Engineer: The target is a lipocalin-like domain-containing protein: MKDYIGTWRITEMDQWDMDYIDMESPGRIVIDKNGQGKIHFGAVDVEIDCRLESHGGGARLGFSFEGNDECDPVSGRGWALIDGEEMAGHIFFHLGDDSEFKAKRQNKKPLRSAE

The starting nanobody, numbered sequentially along its chain, is: QVQLAESGGGLVQPGGSLRLSCSASGGAFHFYEMGWYRQAPGKQRELVASIRVGPSRKTNYADSVKGRFTISRDNVEKRVYLEMNNLKPEDTAVYYCNAKSRGVEYWGQGTQVTVSS

The predicted pose of the binder on its target:
Amino acid sequence: MKDYIGTWRITEMDQWDMDYIDMESPGRIVIDKNGQGKIHFGAVDVEIDCRLESHGGGARLGFSFEGNDECDPVSGRGWALIDGEEMAGHIFFHLGDDSEFKAKRQNKKPLRSAE
Amino acid sequence: QVQLAESGGGLVQPGGSLRLSCSASGGAFHFYEMGWYRQAPGKQRELVASIRVGPSRKTNYADSVKGRFTISRDNVEKRVYLEMNNLKPEDTAVYYCNAKSRGVEYWGQGTQVTVSS
């Protein structure tokens, strides 16, 4: 999990373009040392709970999440794999959309929240 | 800026079905909550159905059309649809496609739906 820790700038999703992803603030995935974190894109703000899981003879980061899409409660699951500074994964919203995503490691500074 | 064009309206008997289509051009389709509104003569324009852009796929329907009408969107083809089943005379109206985001709103020119025996 150590290599997953940090801030990841979302660069692509197959269901939404970057104009939507960044419409409120830059789309990001933040993973902290406790295996918790946040995902933001579009009007989506969710908290994540991460665990390493076995897949296909290797390990990947699995996560569950809950939060909001605008004012609507959402929850779901997903997974991520990293290769150096690149992340690729998939997010699944409960009774909602599924999407692939890609991200790049950022300067490891979390995005400052608006007050 | 978004330009909207409706199609699929017409004359149908009670109990019949129609599929309205709205094509969007000239703007970022996926920024917008898409919807269908209708206006009968002498009445205010009313929401029929709407569908949000985000992953929740949140839809809203007027109570009068729930279970009969279905809204959907195709982000690749930049279209929104309204499947209308079990049509009633009170569904007779001009139906308008609508695109809405953060204080910006666009309307189509409308398509007439007439339900008459």
């Amino acid at each position: 999990m150590k290599d997953y820790i940090g801030t990841w700038r979302i660069t692509e999703m197959d269901q939404w373009d970057m104009d939507y992803i960044d419409m409120e603030s830059p789309g990001r995935i933040v993973i902290d040392k406790n295996g918790q974190g946040k995902i933001h894109f579009g009007a989506v703000d969710v908290e994540i709970d991460c665990r390493l899981e076995s897949h296909g003879g290797g390990a990947r980061l699995g996560f569950s999440f809950e939060g909001n899409d605008e004012c609507d409660p959402v929850s779901g699951r997903g997974w991520a794999l990293i290769d150096g500074e690149e992340m690729a994964g998939h997010i699944f919203f409960h009774l909602g959309d599924d999407s692939e995503f890609k991200a790049k490691r950022q300067n490891k500074k979390p995005l400052r929240s608006a007050e | 800026q978004v330009q909207l064009a409706e199609s699929g309206g017409g004359l149908v008997q009670p109990g019949g079905s129609l599929r309205l289509s709205c094509s969007a051009s000239g703007g970022a389709f996926h920024f917008y909550e898409m919807g269908w509104y209708r206006q009968a003569p002498g009445k205010q324009r009313e929401l029929v159905a709407s569908i949000r852009v985000g992953p929740s796929r949140k839809t809203n329907y007027a109570d009068s059309v729930k279970g009969r009408f279905t809204i959907s969107r195709d982000n690749v083809e930049k279209r929104v649809y309204l499947e209308m089943n079990n049509l009633k005379p009170e569904d007779t109206a001009v139906y308008y496609c609508n695109a809405k985001s953060r204080g910006v709103e666009y309307w189509g020119q409308g398509t007439q739906v007439t339900v008459s025996s």

Analyst: All structures and changes in binding here are predicted, not measured.

Engineer: Does mutating the binder with F31->H + G54->E give the target a stronger partner?

Analyst: No, a weaker one is predicted, with no reliable pose. F31 in CDR1 has no stable contact, while G54 in CDR2 grazes the target's W16, Y20, D69 and D97. Glutamate may crowd that acidic spot, though neither mutation is isolated. The starting design remains the template.

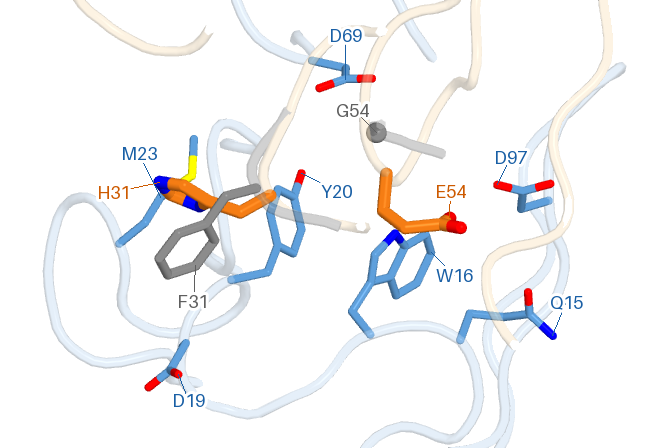
F31->H + G54->E overlaid on the template's pose near target W16, Y20 and D69, with old side chains gray, new ones orange and target residues blue. The close-ups each come from a single predicted structure, whose polar contacts are dashed; some don't hold up in repeat predictions, and the text doesn't count them.

Engineer: Should S56->R be avoided?

Analyst: Yes, predicted binding drops, and the pose is uncertain. S56 in CDR2 hydrogen-bonds to the target's D69 through both backbone and side chain. Arginine complements the charge but is probably too long to replace serine.

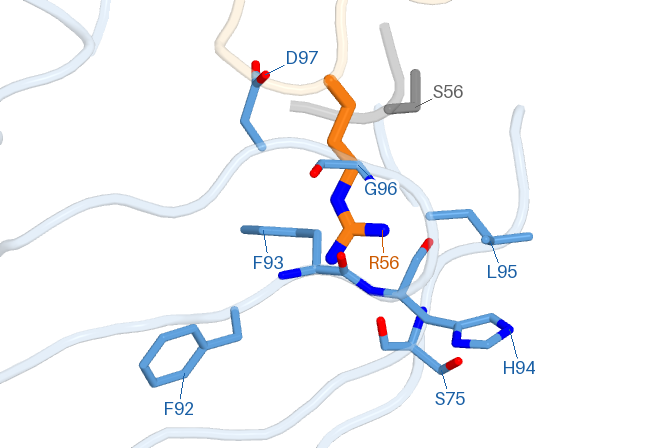
S56->R overlaid on the template's pose near target F93, L95 and D97.

Engineer: Would G54->D alone leave binding unaffected?

Analyst: No, binding is expected to drop, with no dependable pose. Aspartate adds bulk and negative charge near the target's D69 and D97, and the loop may need glycine's backbone freedom.

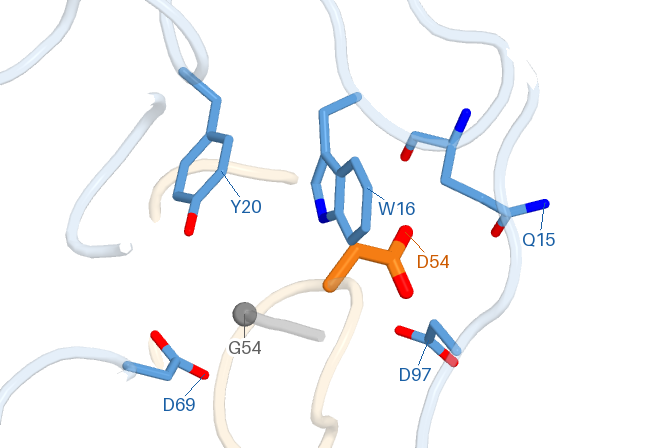
G54->D overlaid on the template's pose near target W16, D69 and D97.

Engineer: Does P55->L make a stronger partner?

Analyst: No, a weaker one in the prediction, and its placement is unresolved. P55 in CDR2 nestles against the target's W16, V44, D69 and F93, with a backbone hydrogen bond to D97. Leucine is also hydrophobic, so proline's compact, rigid ring probably matters.

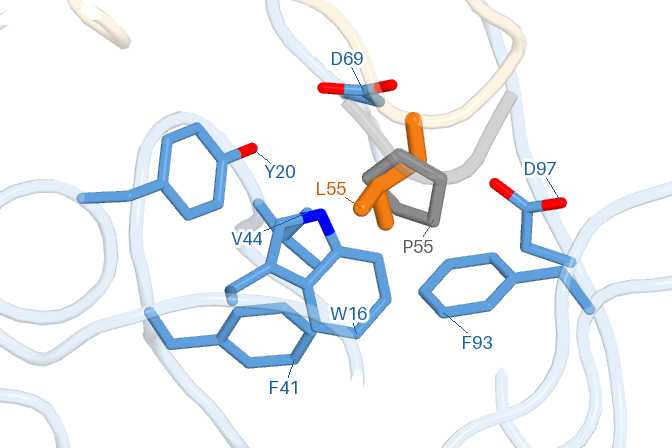
P55->L with target W16, V44 and F93.

Engineer: Is R52->K + R57->H one to avoid?

Analyst: Yes, modelled binding falls, without a trustworthy pose. In CDR2, R52 forms salt bridges with the target's E70 and D72, and R57 forms one with D97 while hydrogen-bonding to G96's backbone. Lysine offers fewer hydrogen bonds and histidine is shorter and mostly neutral, so either could be responsible.

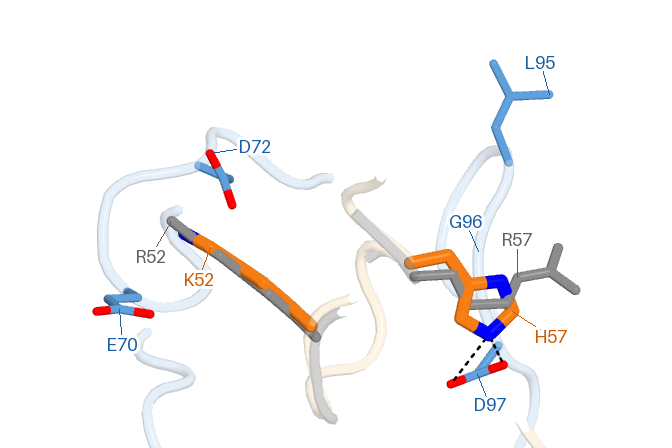
R52->K + R57->H with target E70, D72 and D97.

Engineer: Is it true that G54->R + R102->M leaves binding unchanged?

Analyst: No, it is predicted to weaken, and no pose is convincing. R102 in CDR3 has no stable contact in this template. Both charges at 54 now accompany losses, which suggests a problem of space or backbone shape, although R102->M may contribute.

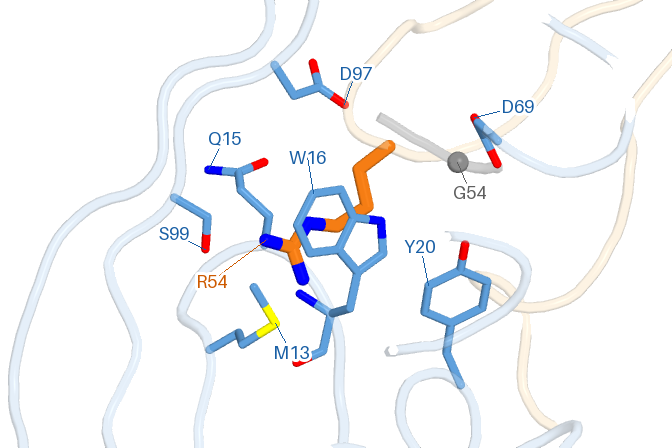
G54->R overlaid on the template's pose near target W16, D69 and D97.

Engineer: Can you check whether S56->R + R57->A strengthens binding?

Analyst: Predicted binding weakens, with the pose in doubt. The pair removes serine's hydroxyl, which bonds to the target's D69, and the arginine that pairs with D97. Moving the charge back one position apparently does not compensate.

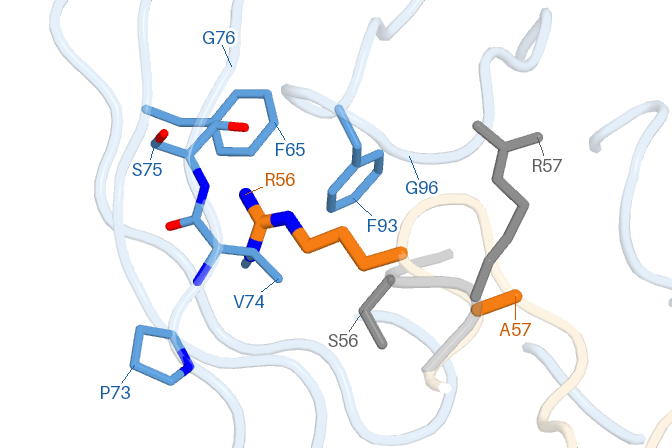
S56->R + R57->A overlaid on the template's pose near target V74, F93 and G96.

Engineer: Should I avoid S56->D?

Analyst: Yes, computed binding declines, and no clear pose emerges. Aspartate replaces a hydrogen-bond donor with a negative charge beside the target's D69. Since arginine also loses, the site seems to suit something small and neutral.

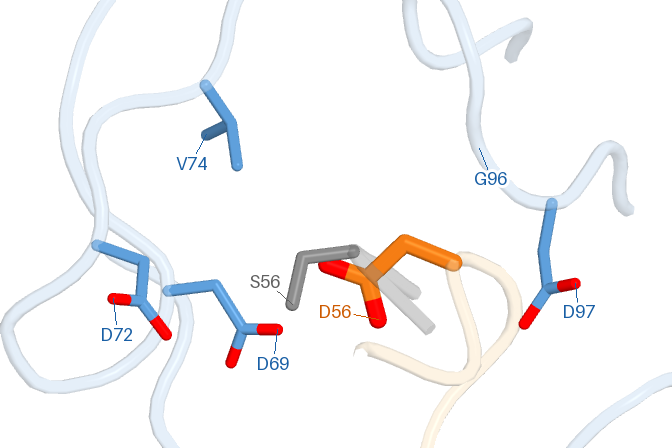
S56->D overlaid on the template's pose near target D69, D72 and D97.

Engineer: Would binding be unaffected by F31->Y + P55->G?

Analyst: No, a drop is predicted, with an unreliable pose. F31 has no lasting contact to lose, whereas glycine removes the ring resting on the target's W16 and F93. That is the likelier cause, though the mutations come together.

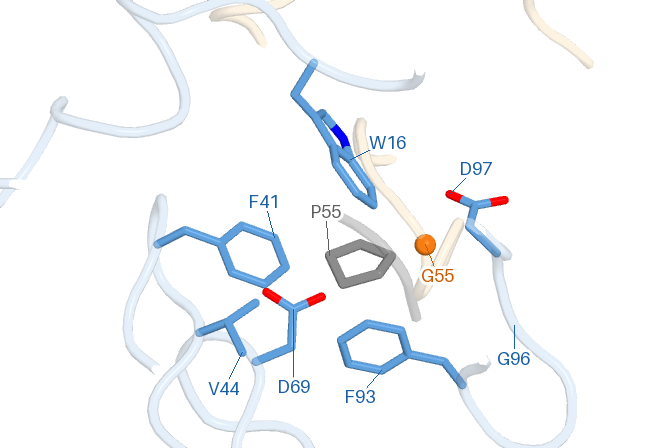
P55->G overlaid on the template's pose near target W16, V44 and F93.

Engineer: Does H30->G give the target a stronger partner?

Analyst: Yes, a far stronger one is predicted, and it becomes the template. H30 in CDR1 hydrogen-bonds to the target's D17 and lies against D17 and Y20. Glycine only brushes those and W16, but the binder's framework N75 gains a hydrogen bond to the backbone of target Q15. Removing the side chain may let the binder settle more comfortably.

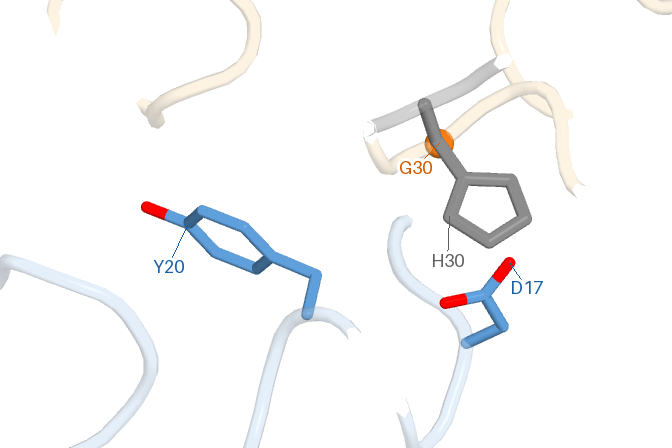
H30->G with target D17 and Y20.

Engineer: Should F29->S be avoided?

Analyst: No, it greatly boosts predicted binding and is carried forward. This CDR1 position hardly touches the target, skimming D17 before and D19 after. Elsewhere, binder Y32 gains packing on target M23, binder R73 a salt bridge with D97, and binder N75 packing on W16. N75 loses its Q15 bond, and binder F31 loses the contacts it has in the template with target D19 and Y20. The benefit seems indirect, perhaps from CDR1 rearranging.

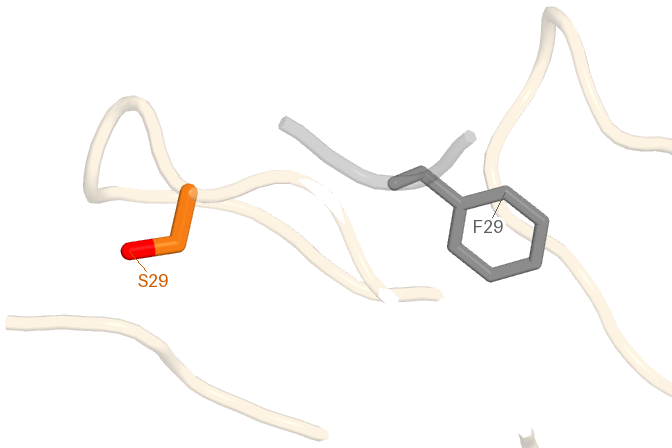
F29->S with the old binder overlaid on the new pose and no target residue close enough to draw.

Engineer: Is S29->E + K58->R neutral for binding?

Analyst: No, predicted binding rises, and both mutations join the template. Position 29 still only skims the target's D19, and arginine at 58 in CDR2 keeps lysine's packing and salt bridge with target D72. Binder Y32 gains a hydrogen bond to target E24 and packing on E24 and A43. Neither mutation can be credited alone.

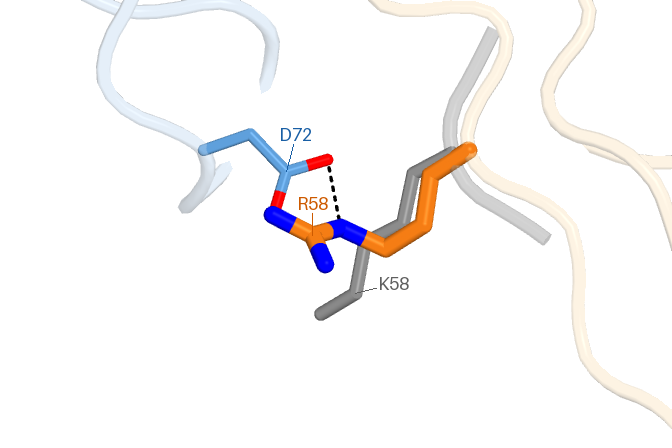
K58->R with target D72.

Engineer: Does P55->F + R58->H make a stronger partner?

Analyst: No, a far weaker one is predicted, with no credible pose. Phenylalanine may overfill proline's niche by the target's W16 and F93, while histidine probably forfeits the salt bridge to D72.

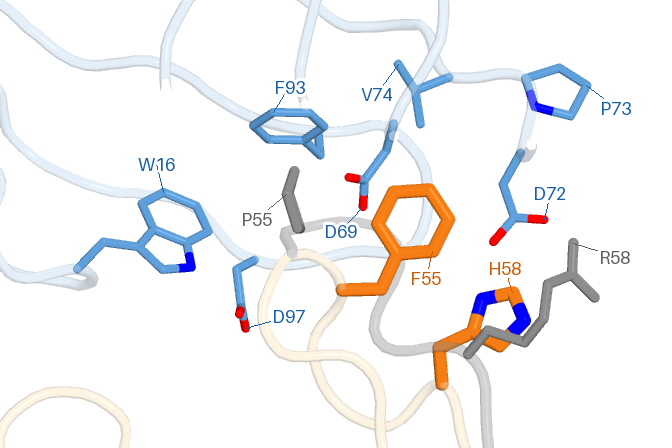
P55->F + R58->H with target W16, D72 and F93.

Engineer: Should R58->N be avoided?

Analyst: Yes, modelled binding drops. Asparagine still touches the target's D72, but a neutral hydrogen bond replaces the salt bridge, suggesting that positive charge matters here.

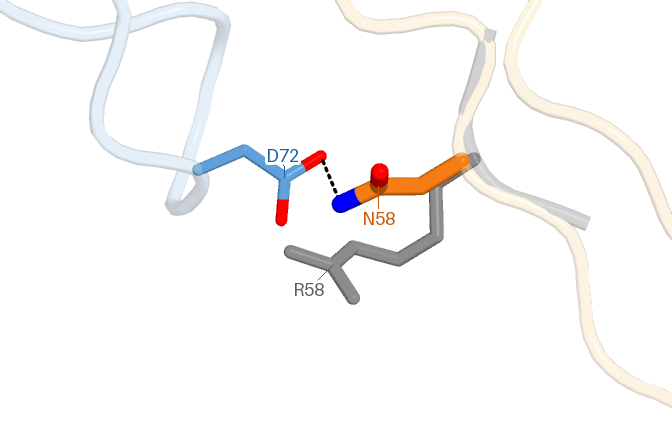
R58->N with target D72.

Engineer: Would E29->S + Y32->I leave binding unaffected?

Analyst: Yes, essentially unaffected in the prediction, so the template stays. Serine gains a hydrogen bond to the target's D19. Isoleucine, in CDR1, keeps contact with target M23 and adds Y20, but gives up tyrosine's contacts with E24, A43 and E70. Binder G30 and N75 pick up target D17 and Q15 respectively, while binder R52 loses its D72 salt bridge and binder N75 and V76 leave W16. These changes may cancel out.

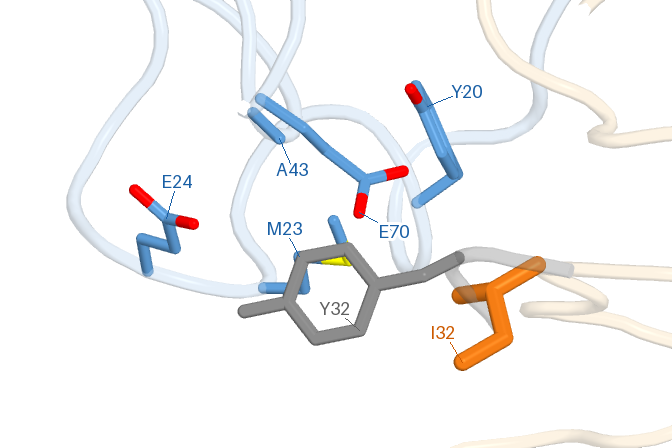
Y32->I with target Y20, M23 and E24.

Engineer: Can you check whether R102->Y makes a stronger partner?

Analyst: It makes a weaker one, as computed. In this template, R102 rests on the target's M23 and hydrogen-bonds to its backbone. Tyrosine keeps the packing and bonds to target E24 instead, while binder Y32 loses its contacts with E24 and A43. The two tyrosines may compete for one patch.

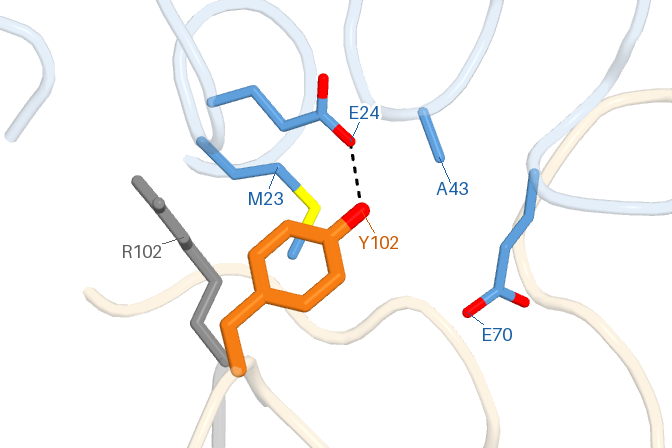
R102->Y with target M23, E24 and A43.

Engineer: Is A28->Q one to avoid?

Analyst: Not necessarily; it is predicted to be neutral, and the template keeps alanine. Both residues merely graze the target's D19, so this CDR1 position probably lies at the interface's edge.

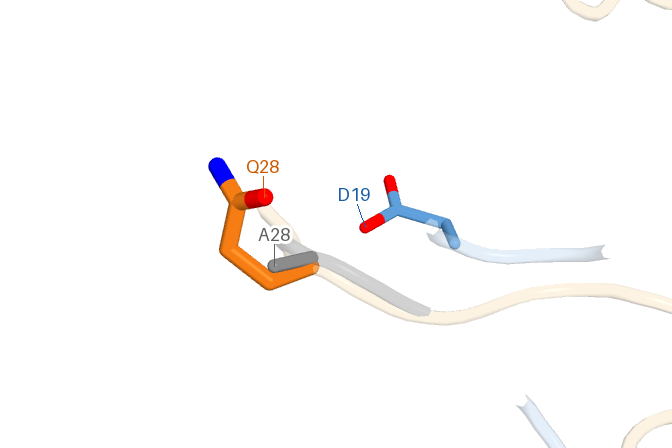
A28->Q with target D19.

Engineer: Is it true that P55->I leaves binding unchanged?

Analyst: No, predicted binding falls sharply. Isoleucine keeps proline's packing partners and adds the target's F41, but its backbone bonds to D69 instead of D97. Binder R57 gains a bond to target Q15 yet leaves G96, binder R52 loses its D72 salt bridge, and binder S56 loses its side-chain bond to D69. Extra hydrophobic contact apparently cannot repay the disturbance to the loop.

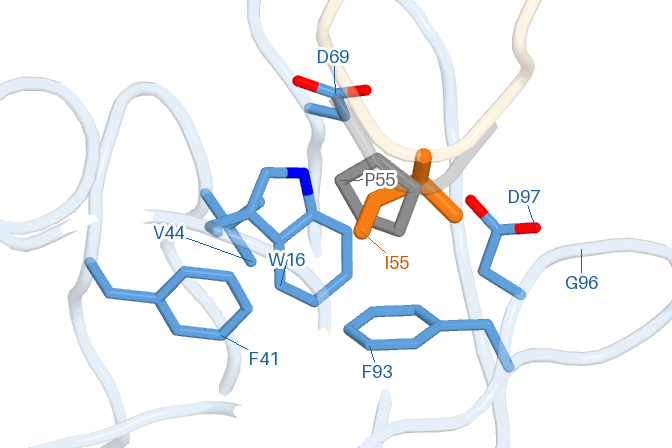
P55->I with target W16, F41, D69 and F93.

Engineer: Which design is best overall?

Analyst: The one carrying F29->E + H30->G + K58->R, predicted to bind far better than the start, with a confidently modelled interface: QVQLAESGGGLVQPGGSLRLSCSASGGAEGFYEMGWYRQAPGKQRELVASIRVGPSRRTNYADSVKGRFTISRDNVEKRVYLEMNNLKPEDTAVYYCNAKSRGVEYWGQGTQVTVSS

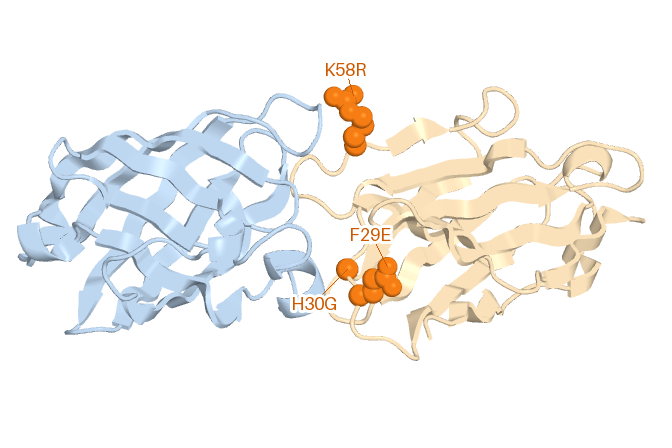
The final complex, with the target pale blue, the binder pale orange and the side chains that differ from the start as orange spheres.

Engineer: What does this target want from a binder?

Analyst: The predictions favor a compact CDR2 turn flanked by positive charges. Binder P55 sits against the target's W16, V44 and F93, V53 contacts W16 and Y20, G54 stays free of a side chain, and small, neutral S56 bonds to D69 and D72. Binder R52, R57 and R58 pair with the target's acidic E70, D72 and D97.

Around that core, binder Y32 and R102 meet target M23, with Y32 also bonding to E24. In the framework, N75 and V76 rest on target W16, R73 pairs with D97, and K78 with D17 and D19. CDR1 fares best with glycine at 30 and a polar residue at 29, while 28 tolerates glutamine.

The predictions argue against charged side chains at 54 or 56, replacing proline at 55, removing the charge at 58, and tyrosine at 102 alongside Y32.